Editing a nanobody against a VapC family toxin

The target, a VapC family toxin from a Phyllobacteriaceae type II toxin-antitoxin system: MAFVLDASVTAAWLLPDEESLLAEYVQDLLVRHHAAVPAVWWFEVRNTLLVAERRKHLSEDQTHFIQDSLASLPIVFDREPDERGLMEIARRNGLTVYDASYVELARRLALPLATLDKAMARAALKEQVDLVLNINP

The starting nanobody: DVQLVESGGGLVQAGGSLRLSCAASGFTFSSRDMYWGRQAPGKGREWVSGISFIKGITYYADSVKGRFTISRDNAKNTLYLQMNNLKPEDTALYYCARLYGFNLDRAYWGQGTQVTVSS

A model of the two together, with the target as the first chain:
Amino acid sequence: MAFVLDASVTAAWLLPDEESLLAEYVQDLLVRHHAAVPAVWWFEVRNTLLVAERRKHLSEDQTHFIQDSLASLPIVFDREPDERGLMEIARRNGLTVYDASYVELARRLALPLATLDKAMARAALKEQVDLVLNINP
Amino acid sequence: DVQLVESGGGLVQAGGSLRLSCAASGFTFSSRDMYWGRQAPGKGREWVSGISFIKGITYYADSVKGRFTISRDNAKNTLYLQMNNLKPEDTALYYCARLYGFNLDRAYWGQGTQVTVSS
């Protein structure tokens, strides 16, 4: 199975503020599956790490190790978003273009979206994009 | 229930070797970065070594580089720490850890195994 990975899930992996069963489930999926991301995901993840370092959650050495570990994940980057589709999704759903890029990618690839962002999840459903759900076998 | 059970500690002379093991259960071991930490008497807990679940990228604290080797066996759900050329300053309670996600501030810790290095 492939899926689109929202930065909100990655933030749940990196920051100390809440436990998420979905975020743990998504990490399990990456053992056997690939995630697709828009280009903005790369920057959002690195910004989250830098913010955490500045708030003294991570040392510089710890940031380095985590960056290397994250870089090893099976992530495929989107080459070019569909600009018309992106703008329509953003306008229709009241999203930033950055948030809309995840929904647009998932819609264009016909892949489910993994997100902890409620506004993005609502937008995905309106755009007939399935959500990754924590399936407890 | 996440469980981490360390073993292999003991008393050893300086210059000697020990191999620690950590048996893991209650989670998908193969999808998690794993770590060893330690706590010497009267000191805070420190990270000793880590190993990623994809490609086996490793981290070592400067104090143990070249002497300690972390490894994992995903088929056995077991984490290892080979400790060579042990020094009295390595005396500590050694803990296996699994992080929540990639967050070093949120770990599930084992009970620990005592390593004592005599001069």
């Amino acid at each position: 199975m492939a899926f689109v990975l929202d930065a909100s899930v990655t933030a749940a992996w990196l920051l100390p503020d809440e436990e998420s069963l979905l975020a743990e489930y998504v990490q399990d999926l990456l053992v056997r599956h690939h995630a697709a991301v828009p280009a903005v995901w790369w920057f959002e993840v690195r910004n989250t790490l830098l913010v955490a370092e500045r708030r003294k959650h991570l040392s510089e050495d710890q940031t380095h190790f985590i960056q290397d570990s994250l870089a090893s994940l099976p992530i495929v980057f989107d080459r070019e978003p569909d600009e018309r589709g992106l703008m329509e999704i953003a306008r229709r759903n009241g999203l930033t273009v950055y948030d809309a890029s995840y929904v647009e990618l998932a819609r264009r690839l016909a892949l489910p979206l993994a997100t902890l962002d409620k506004a993005m999840a609502r937008a995905a459903l309106k755009e007939q994009v399935d959500l990754v759900l924590n399936i407890n076998p | 229930d996440v469980q981490l059970v360390e073993s292999g500690g003991g008393l050893v002379q300086a210059g000697g070797s020990l191999r620690l093991s950590c048996a893991a259960s209650g989670f998908t071991f193969s999808s998690r970065d794993m770590y060893w930490g330690r706590q010497a008497p009267g000191k805070g807990r420190e990270w000793v070594s880590g190993i990623s679940f994809i490609k086996g990228i490793t981290y070592y604290a400067d104090s143990v580089k070249g002497r300690f080797t972390i490894s994992r066996d995903n088929a056995k759900n077991t984490l290892y720490l080979q400790m060579n050329n042990l020094k009295p300053e390595d005396t500590a309670l050694y803990y296996c850890a699994r992080l929540y996600g990639f967050n070093l501030d949120r770990a599930y810790w084992g009970q620990g195994t005592q390593v004592t290095v005599s001069s």

The site was mostly helical, with hydrophobic target residues (Trp13, Phe65, Leu73) flanked by acidic ones (Glu19, Glu24, Asp28, Asp68). From the binder, Arg32 in CDR1 and Arg98 in CDR3 formed salt bridges with target Asp28 and Glu24, respectively. Binder Tyr35, Ile57 and Tyr59 surrounded target Phe65, while binder Phe102 and Asn103 made backbone-to-backbone hydrogen bonds with target Trp13. Numbering is sequential along each chain, not by an antibody scheme.

All structures and outcomes here are computed predictions, untested by experiment. Each design was made from, and compared with, the best one so far, called the template. Edited residues always belong to the binder.

1. Ser31→Met, Arg98→His and Asn103→Phe sharply decreased predicted affinity. No reliable pose emerged, so only the old contacts offer clues. Ser31 had hydrogen-bonded to target Gln27 and Asp28, Arg98 had paired with target Glu24, and Asn103 had bonded to the backbone of target Leu15. The replacements were probably poor substitutes for those polar groups, though the blame cannot be divided.

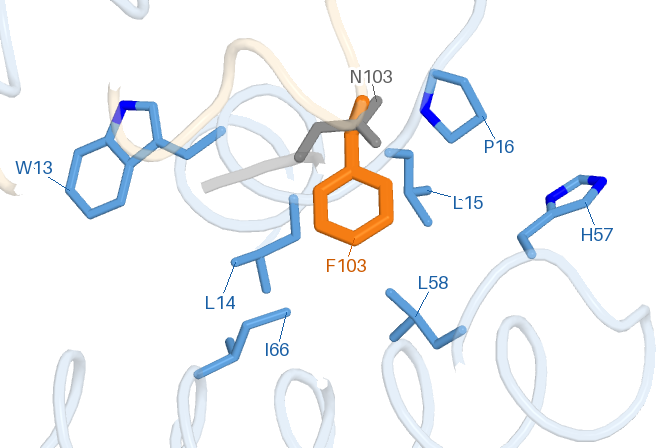
Asn103→Phe near target Trp13, Leu14 and Leu15, with the old side chain gray, the new one orange and target residues blue. In every panel, a dashed line is a polar contact in that particular model; the text follows the consensus of the predictions, so the two can differ.

2. With Gly50→Trp in CDR2, predicted affinity decreased. Tryptophan rested against target Phe65, which glycine had only grazed, but binder Ile57 lost target Asp68 and binder Leu104 lost target Ile66. The large ring may have made its contact at its neighbours' expense.

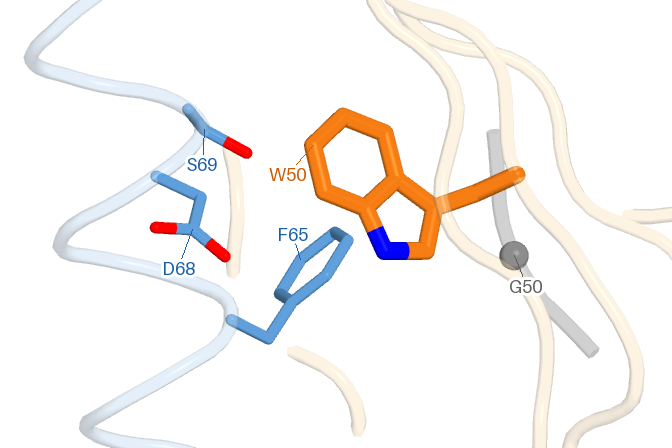
Gly50→Trp beside target Phe65, Asp68 and Ser69.

3. Arg32→Lys, Asp33→Asn and Arg98→Thr brought a large decrease in predicted affinity, and the binder could not be placed with confidence. Both arginines had made salt bridges, and Asp33 had hydrogen-bonded to target Ser69. Lysine keeps a positive charge but threonine does not, so poorer pairing with the acidic helix is one plausible cause.

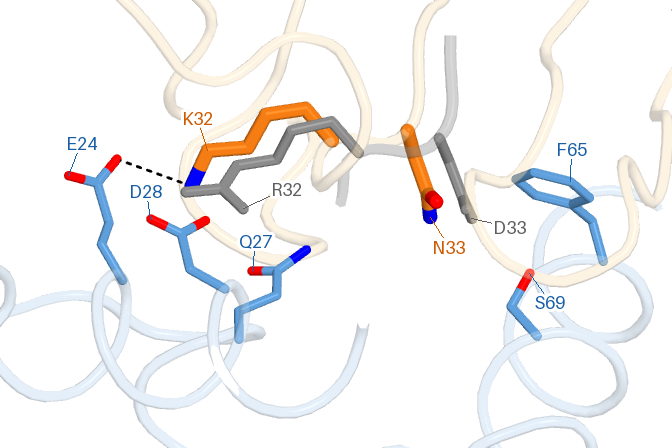
Arg32→Lys and Asp33→Asn with target Glu24, Gln27, Asp28 and Ser69.

4. Lys55→Gly in CDR2 increased predicted affinity, and this design became the template. Neither residue did more than brush target Ser72. Elsewhere, binder Lys65 gained a salt bridge to target Asp61, and binder Ile54 lost target Leu73. The local contacts do not explain the gain, although glycine may have let the loop turn more easily.

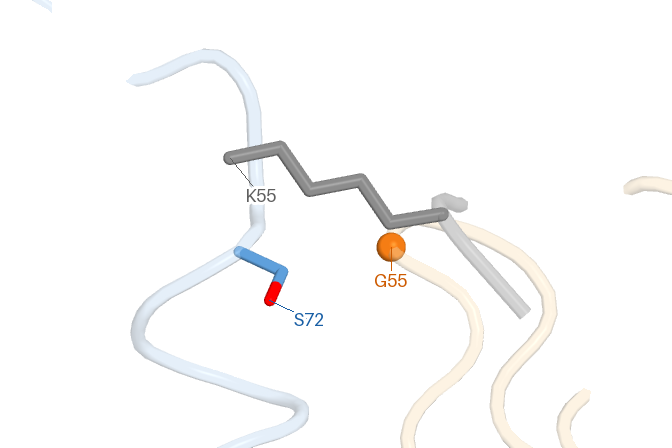
Lys55→Gly next to target Ser72.

5. After Ser31→Tyr, Arg32→His and Asp105→Gln, predicted affinity decreased steeply, with no dependable pose. Asp105 had lacked a steady target contact, whereas Arg32 had bridged target Glu24 and Asp28, and Ser31 had bonded to target Gln27 and Asp28. That casts suspicion on the two CDR1 edits, since histidine is mostly neutral and tyrosine is much larger than serine.

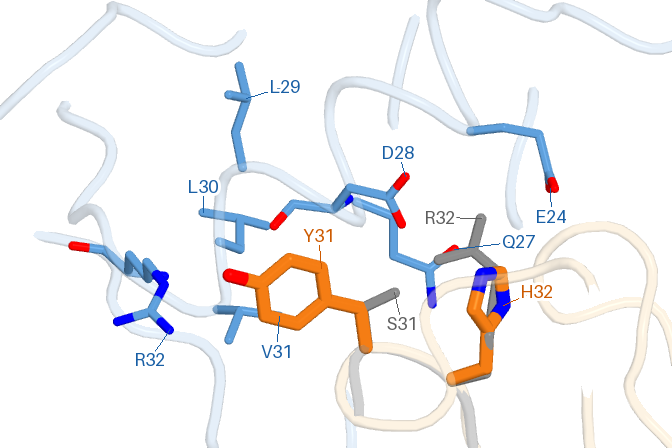
Ser31→Tyr and Arg32→His, laid onto the template's pose, near target Glu24, Gln27 and Asp28.

6. Gly50→Asn, Ile54→Phe and Arg106→Asn left predicted affinity essentially unchanged. Asn50 and Asn106 added hydrogen bonds to target Gln62 and Glu19, respectively, and Phe54 lay against target Ser72 as isoleucine had. However, binder Tyr35 lost target Phe65, and binder Lys65 lost its salt bridge. Gains and losses may have cancelled, and the template stayed.

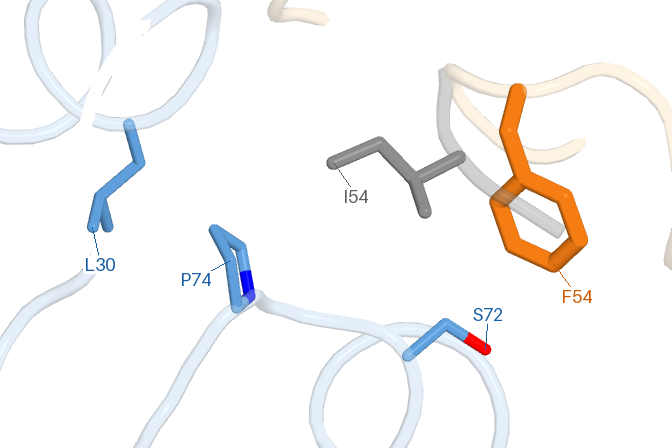
Ile54→Phe among target Leu30, Ser72 and Pro74.

7. Ile54→Gln, Ile57→Val and Tyr100→Phe increased predicted affinity, and all were carried forward. Gln54 drew back from target Ser72, while Val57 still reached target Phe65 and Asp68. Without its hydroxyl, the ring at 100 stayed on target Glu24 and exchanged target Glu19 for Ser20. Binder Asp33 and Ser52 gained packing with target Phe65 and Ser69, respectively. The loops may have settled better, but no single edit can be credited.

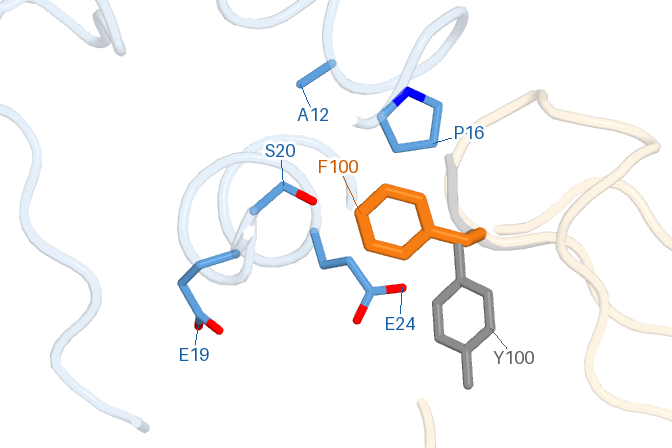
Tyr100→Phe beside target Glu19, Ser20 and Glu24.

8. Combining Tyr35→Lys, Phe53→Trp and Gln54→Ile decreased predicted affinity greatly. Trp53 kept target Leu73 and added Val31, and Ile54 regained target Ser72. Lys35, however, found no lasting partner where tyrosine had leaned on target Phe65, and binder Asp33 also lost that ring. Trading an aromatic contact for a charge beside a hydrophobic residue seems the likeliest cost.

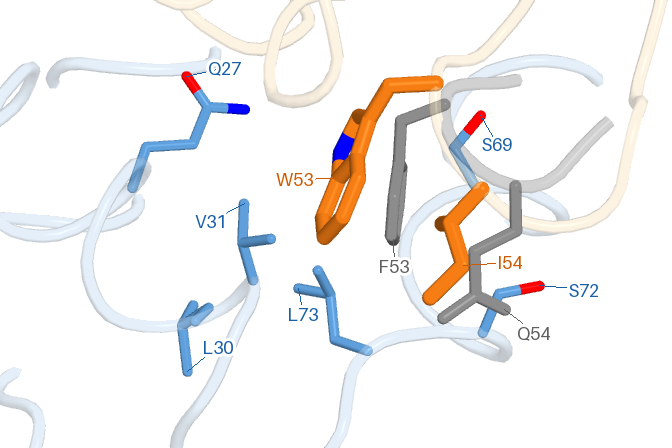
Phe53→Trp and Gln54→Ile near target Val31, Ser72 and Leu73.

9. Asp33→Asn, Val57→Ile and Phe100→Tyr produced a large decrease in predicted affinity. Positions 33 and 57 kept their partners, Tyr100 returned from target Ser20 to Glu19, and binder Ser52 lost target Ser69. Two edits reversed changes from design 7, but such modest contact differences do not explain the size of the drop.

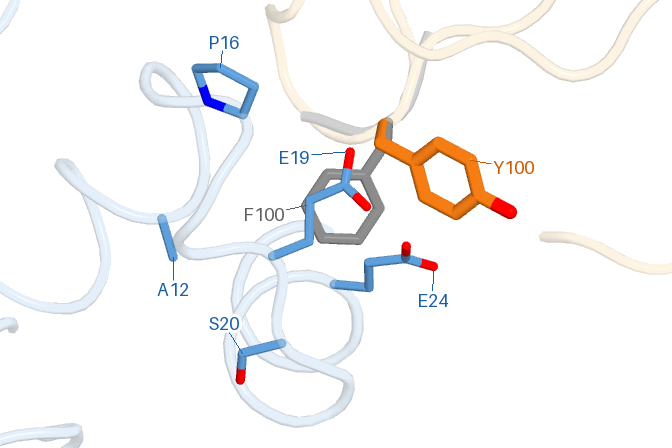
Phe100→Tyr with target Glu19, Ser20 and Glu24.

10. With Arg32→Tyr, Gln54→Leu and Val57→Asn, predicted affinity decreased sharply. Tyr32 gave up the salt bridges to target Glu24 and Asp28, and Leu54 made no stable contact. Asn57 hydrogen-bonded to target Asp68 but left target Phe65. The pose shifted, bringing binder Trp47 onto the target and costing binder Ser31 its hydrogen bonds, which suggests that CDR1 had lost its anchor.

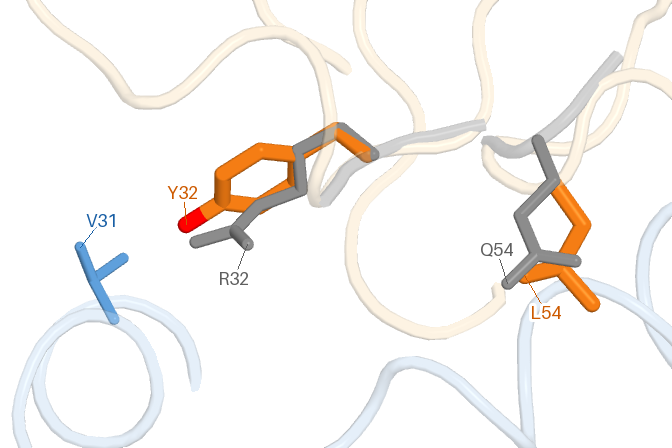
Arg32→Tyr and Gln54→Leu with target Val31, the old binder laid onto the new pose.

11. Tyr35→Arg, Gly50→Phe and Leu104→Ile strongly decreased predicted affinity and left the pose uncertain. Tyr35 and Gly50 had both faced target Phe65, and Leu104 had touched target Leu58 and Gln62. Adding charge and bulk around that ring, while changing the branching at 104, could have spoiled the fit.

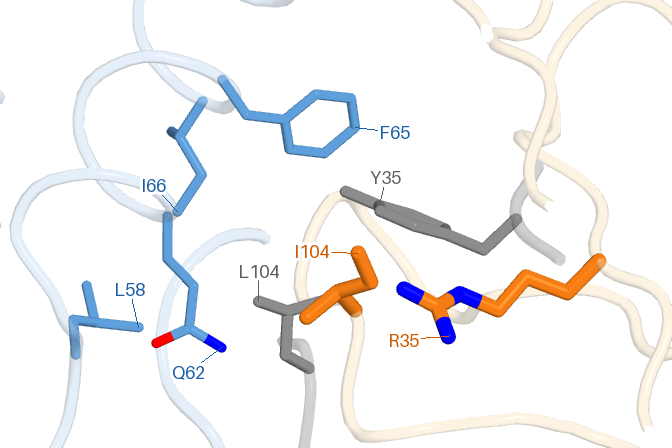
Leu104→Ile and Tyr35→Arg near target Leu58, Gln62, Phe65 and Ile66.

12. For Ser31→Thr, Arg32→Tyr and Val57→Thr, the result was a large decrease in predicted affinity. Thr57 preserved valine's contacts, but Thr31 exchanged serine's hydrogen bonds for contact with target Val31. Tyr32 offered target Asp28 a hydrogen bond in place of arginine's salt bridges. A neutral hydroxyl probably served this acidic patch less well than a positive charge.

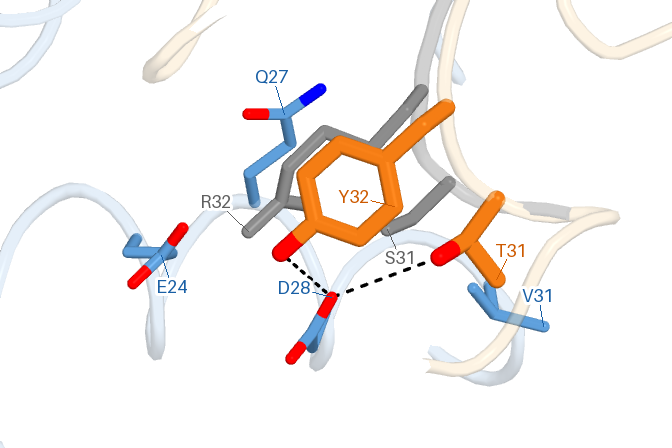
Arg32→Tyr and Ser31→Thr facing target Glu24, Gln27, Asp28 and Val31.

13. Tyr59→Arg in CDR2 decreased predicted affinity. Arginine stayed on target Phe65 and formed a salt bridge with target Asp68, but abandoned tyrosine's contacts with target Asp61 and Gln62. The bridge from binder Lys65 to target Asp61 also went, as did binder Ser31's backbone bond to target Gln27. The new charge pair apparently did not repay the rearrangement.

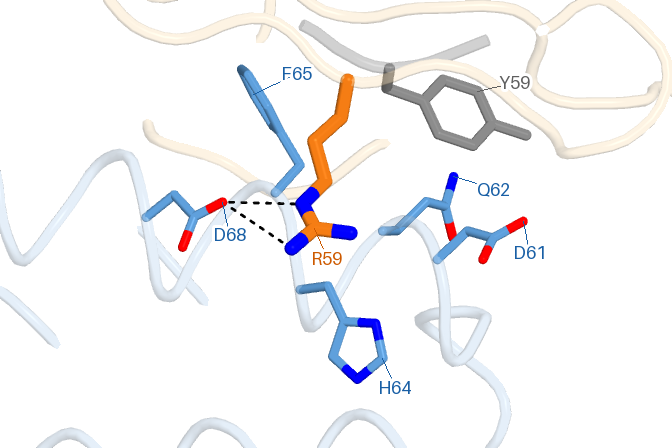
Tyr59→Arg among target Asp61, Gln62, Phe65 and Asp68.

14. Asp33→His, Phe53→Asn and Phe100→Met decreased predicted affinity by a wide margin. His33 lost the hydrogen bond to target Ser69, Asn53 hardly reached target Leu73, and Met100 kept target Glu24 but not Ser20. Contacts thinned at all three positions, so any of them could have contributed.

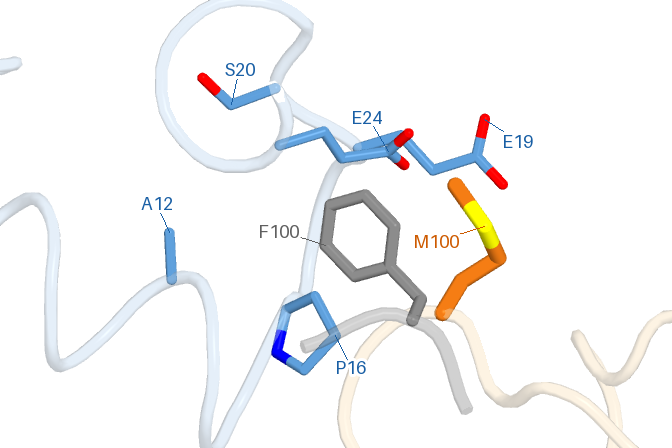
Phe100→Met near target Glu19, Ser20 and Glu24.

15. Following Ser31→Tyr, Arg32→Lys and Asp33→Gln, predicted affinity decreased steeply. Lys32 retained the salt bridges, though not the packing against target Gln27. Tyr31 lay on target Asp28 and Val31 without serine's hydrogen bonds, and Gln33 no longer bonded to target Ser69. Preserving the charge at 32 was apparently not enough when the surrounding polar contacts were lost.

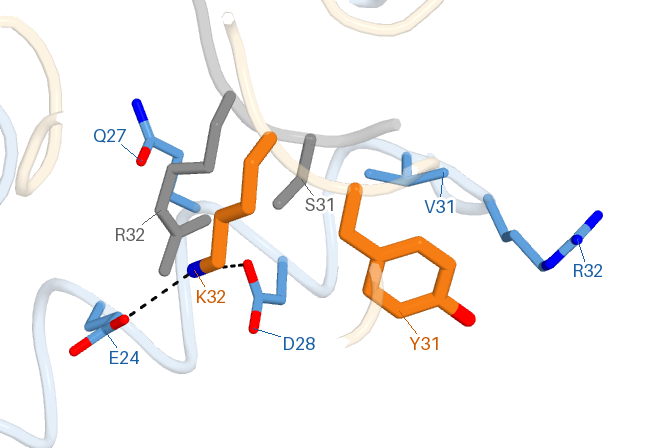
Arg32→Lys and Ser31→Tyr with target Glu24, Gln27, Asp28 and Val31.

16. Ser31→Thr, Phe102→Leu and Arg106→His greatly decreased predicted affinity. Leu102 kept the backbone bond to target Trp13 and the packing with target Trp13 and Leu70, while His106 moved from target Pro16 to bond with Glu19. Thr31 lost the backbone bond to target Gln27, and binder Asp33, Ser52 and Phe100 each lost some packing. Leucine may fill the site less well than a ring, but the contacts single out no cause.

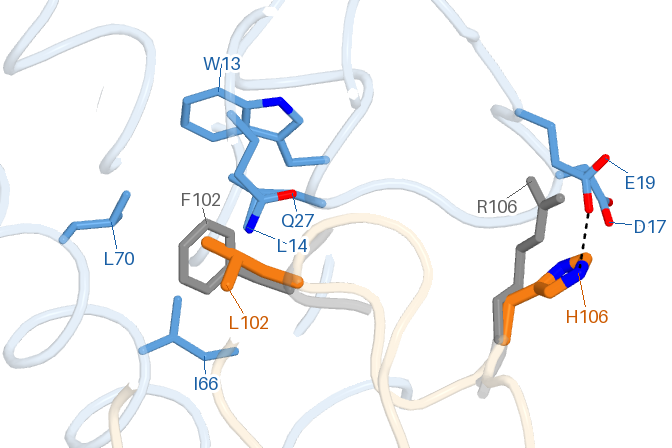
Phe102→Leu and Arg106→His near target Trp13, Leu14, Glu19 and Leu70.

17. With Phe53→Tyr, Val57→His and Phe102→Gln, predicted affinity decreased sharply. Tyr53 and His57 kept the earlier packing, and His57 added a hydrogen bond to target Ser72. Gln102 lost all steady contact, including the backbone bond to target Trp13, and binder Leu104 came off target Leu58 and Gln62. A polar side chain in this hydrophobic spot probably loosened CDR3.

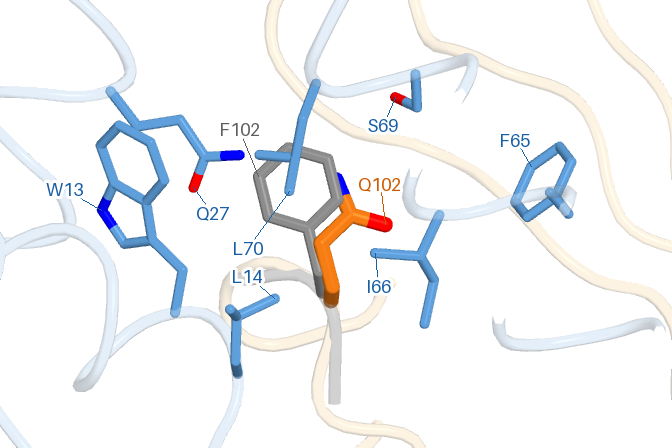
Phe102→Gln among target Trp13, Leu14, Ile66 and Leu70.

18. Asp33→Asn, Phe53→Trp and Gln54→Ile increased predicted affinity, and all were kept. Trp53 held target Leu73, reached target Trp13 and Gln27, and hydrogen-bonded to the Gln27 backbone, which a phenylalanine ring cannot do. Ile54 settled against target Leu30, Leu73 and Pro74. These gains seemingly outweighed Asn33 leaving target Phe65 and Ser69, and binder Arg32 losing target Glu24. The same CDR2 pair appeared in design 8, and Asn33 in designs 3 and 9, so their value probably depended on the accompanying edits.

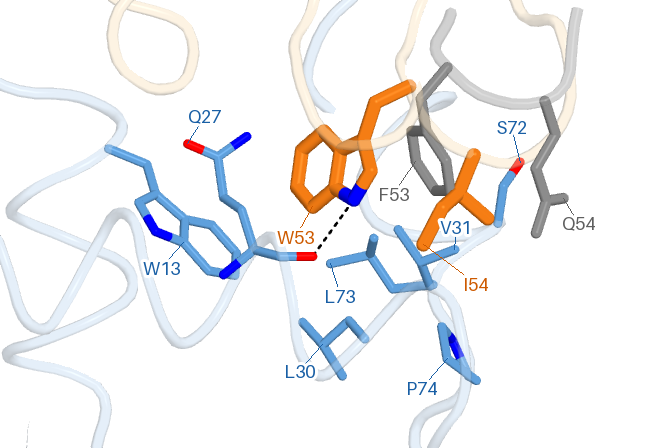
Phe53→Trp and Gln54→Ile with target Trp13, Gln27, Leu30, Leu73 and Pro74.

Design 18 was the best overall, with a confidently modelled interface and predicted affinity far above the start. It carried Asp33→Asn, Phe53→Trp, Lys55→Gly, Ile57→Val and Tyr100→Phe, with position 54 back at isoleucine.

Its sequence: DVQLVESGGGLVQAGGSLRLSCAASGFTFSSRNMYWGRQAPGKGREWVSGISWIGGVTYYADSVKGRFTISRDNAKNTLYLQMNNLKPEDTALYYCARLFGFNLDRAYWGQGTQVTVSS

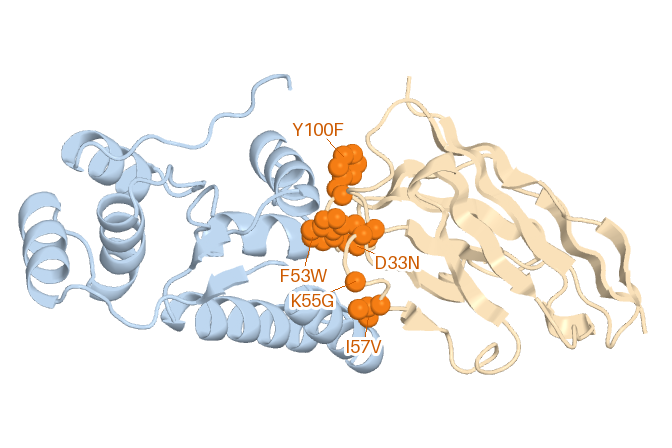
The final complex, with the target pale blue, the binder pale orange and side chains that differ from the start as orange spheres.

Against this target, the predictions favor a hydrophobic centre with well-placed polar edges. In the centre, they favor binder Phe102 and Trp53 against target Trp13, binder Ile54 by target Leu73, and binder Tyr35, Val57 and Tyr59 around target Phe65. At the edges, they favor a small hydrogen-bonding Ser31 and a positive Arg32 facing target Asp28, with binder Asn103 bonding to the target backbone and binder Phe100 and Arg106 beside target Glu19. Glycine was preferred to lysine at binder position 55 despite making almost no contact.

The predictions argue against tryptophan at binder position 50 and arginine at 59, even though each made new contacts. Less certainly, because the edits came in groups, they also argue against enlarging Ser31, replacing Arg32 or Arg98, putting a positive charge at 35, or removing the rings at 53, 100 and 102.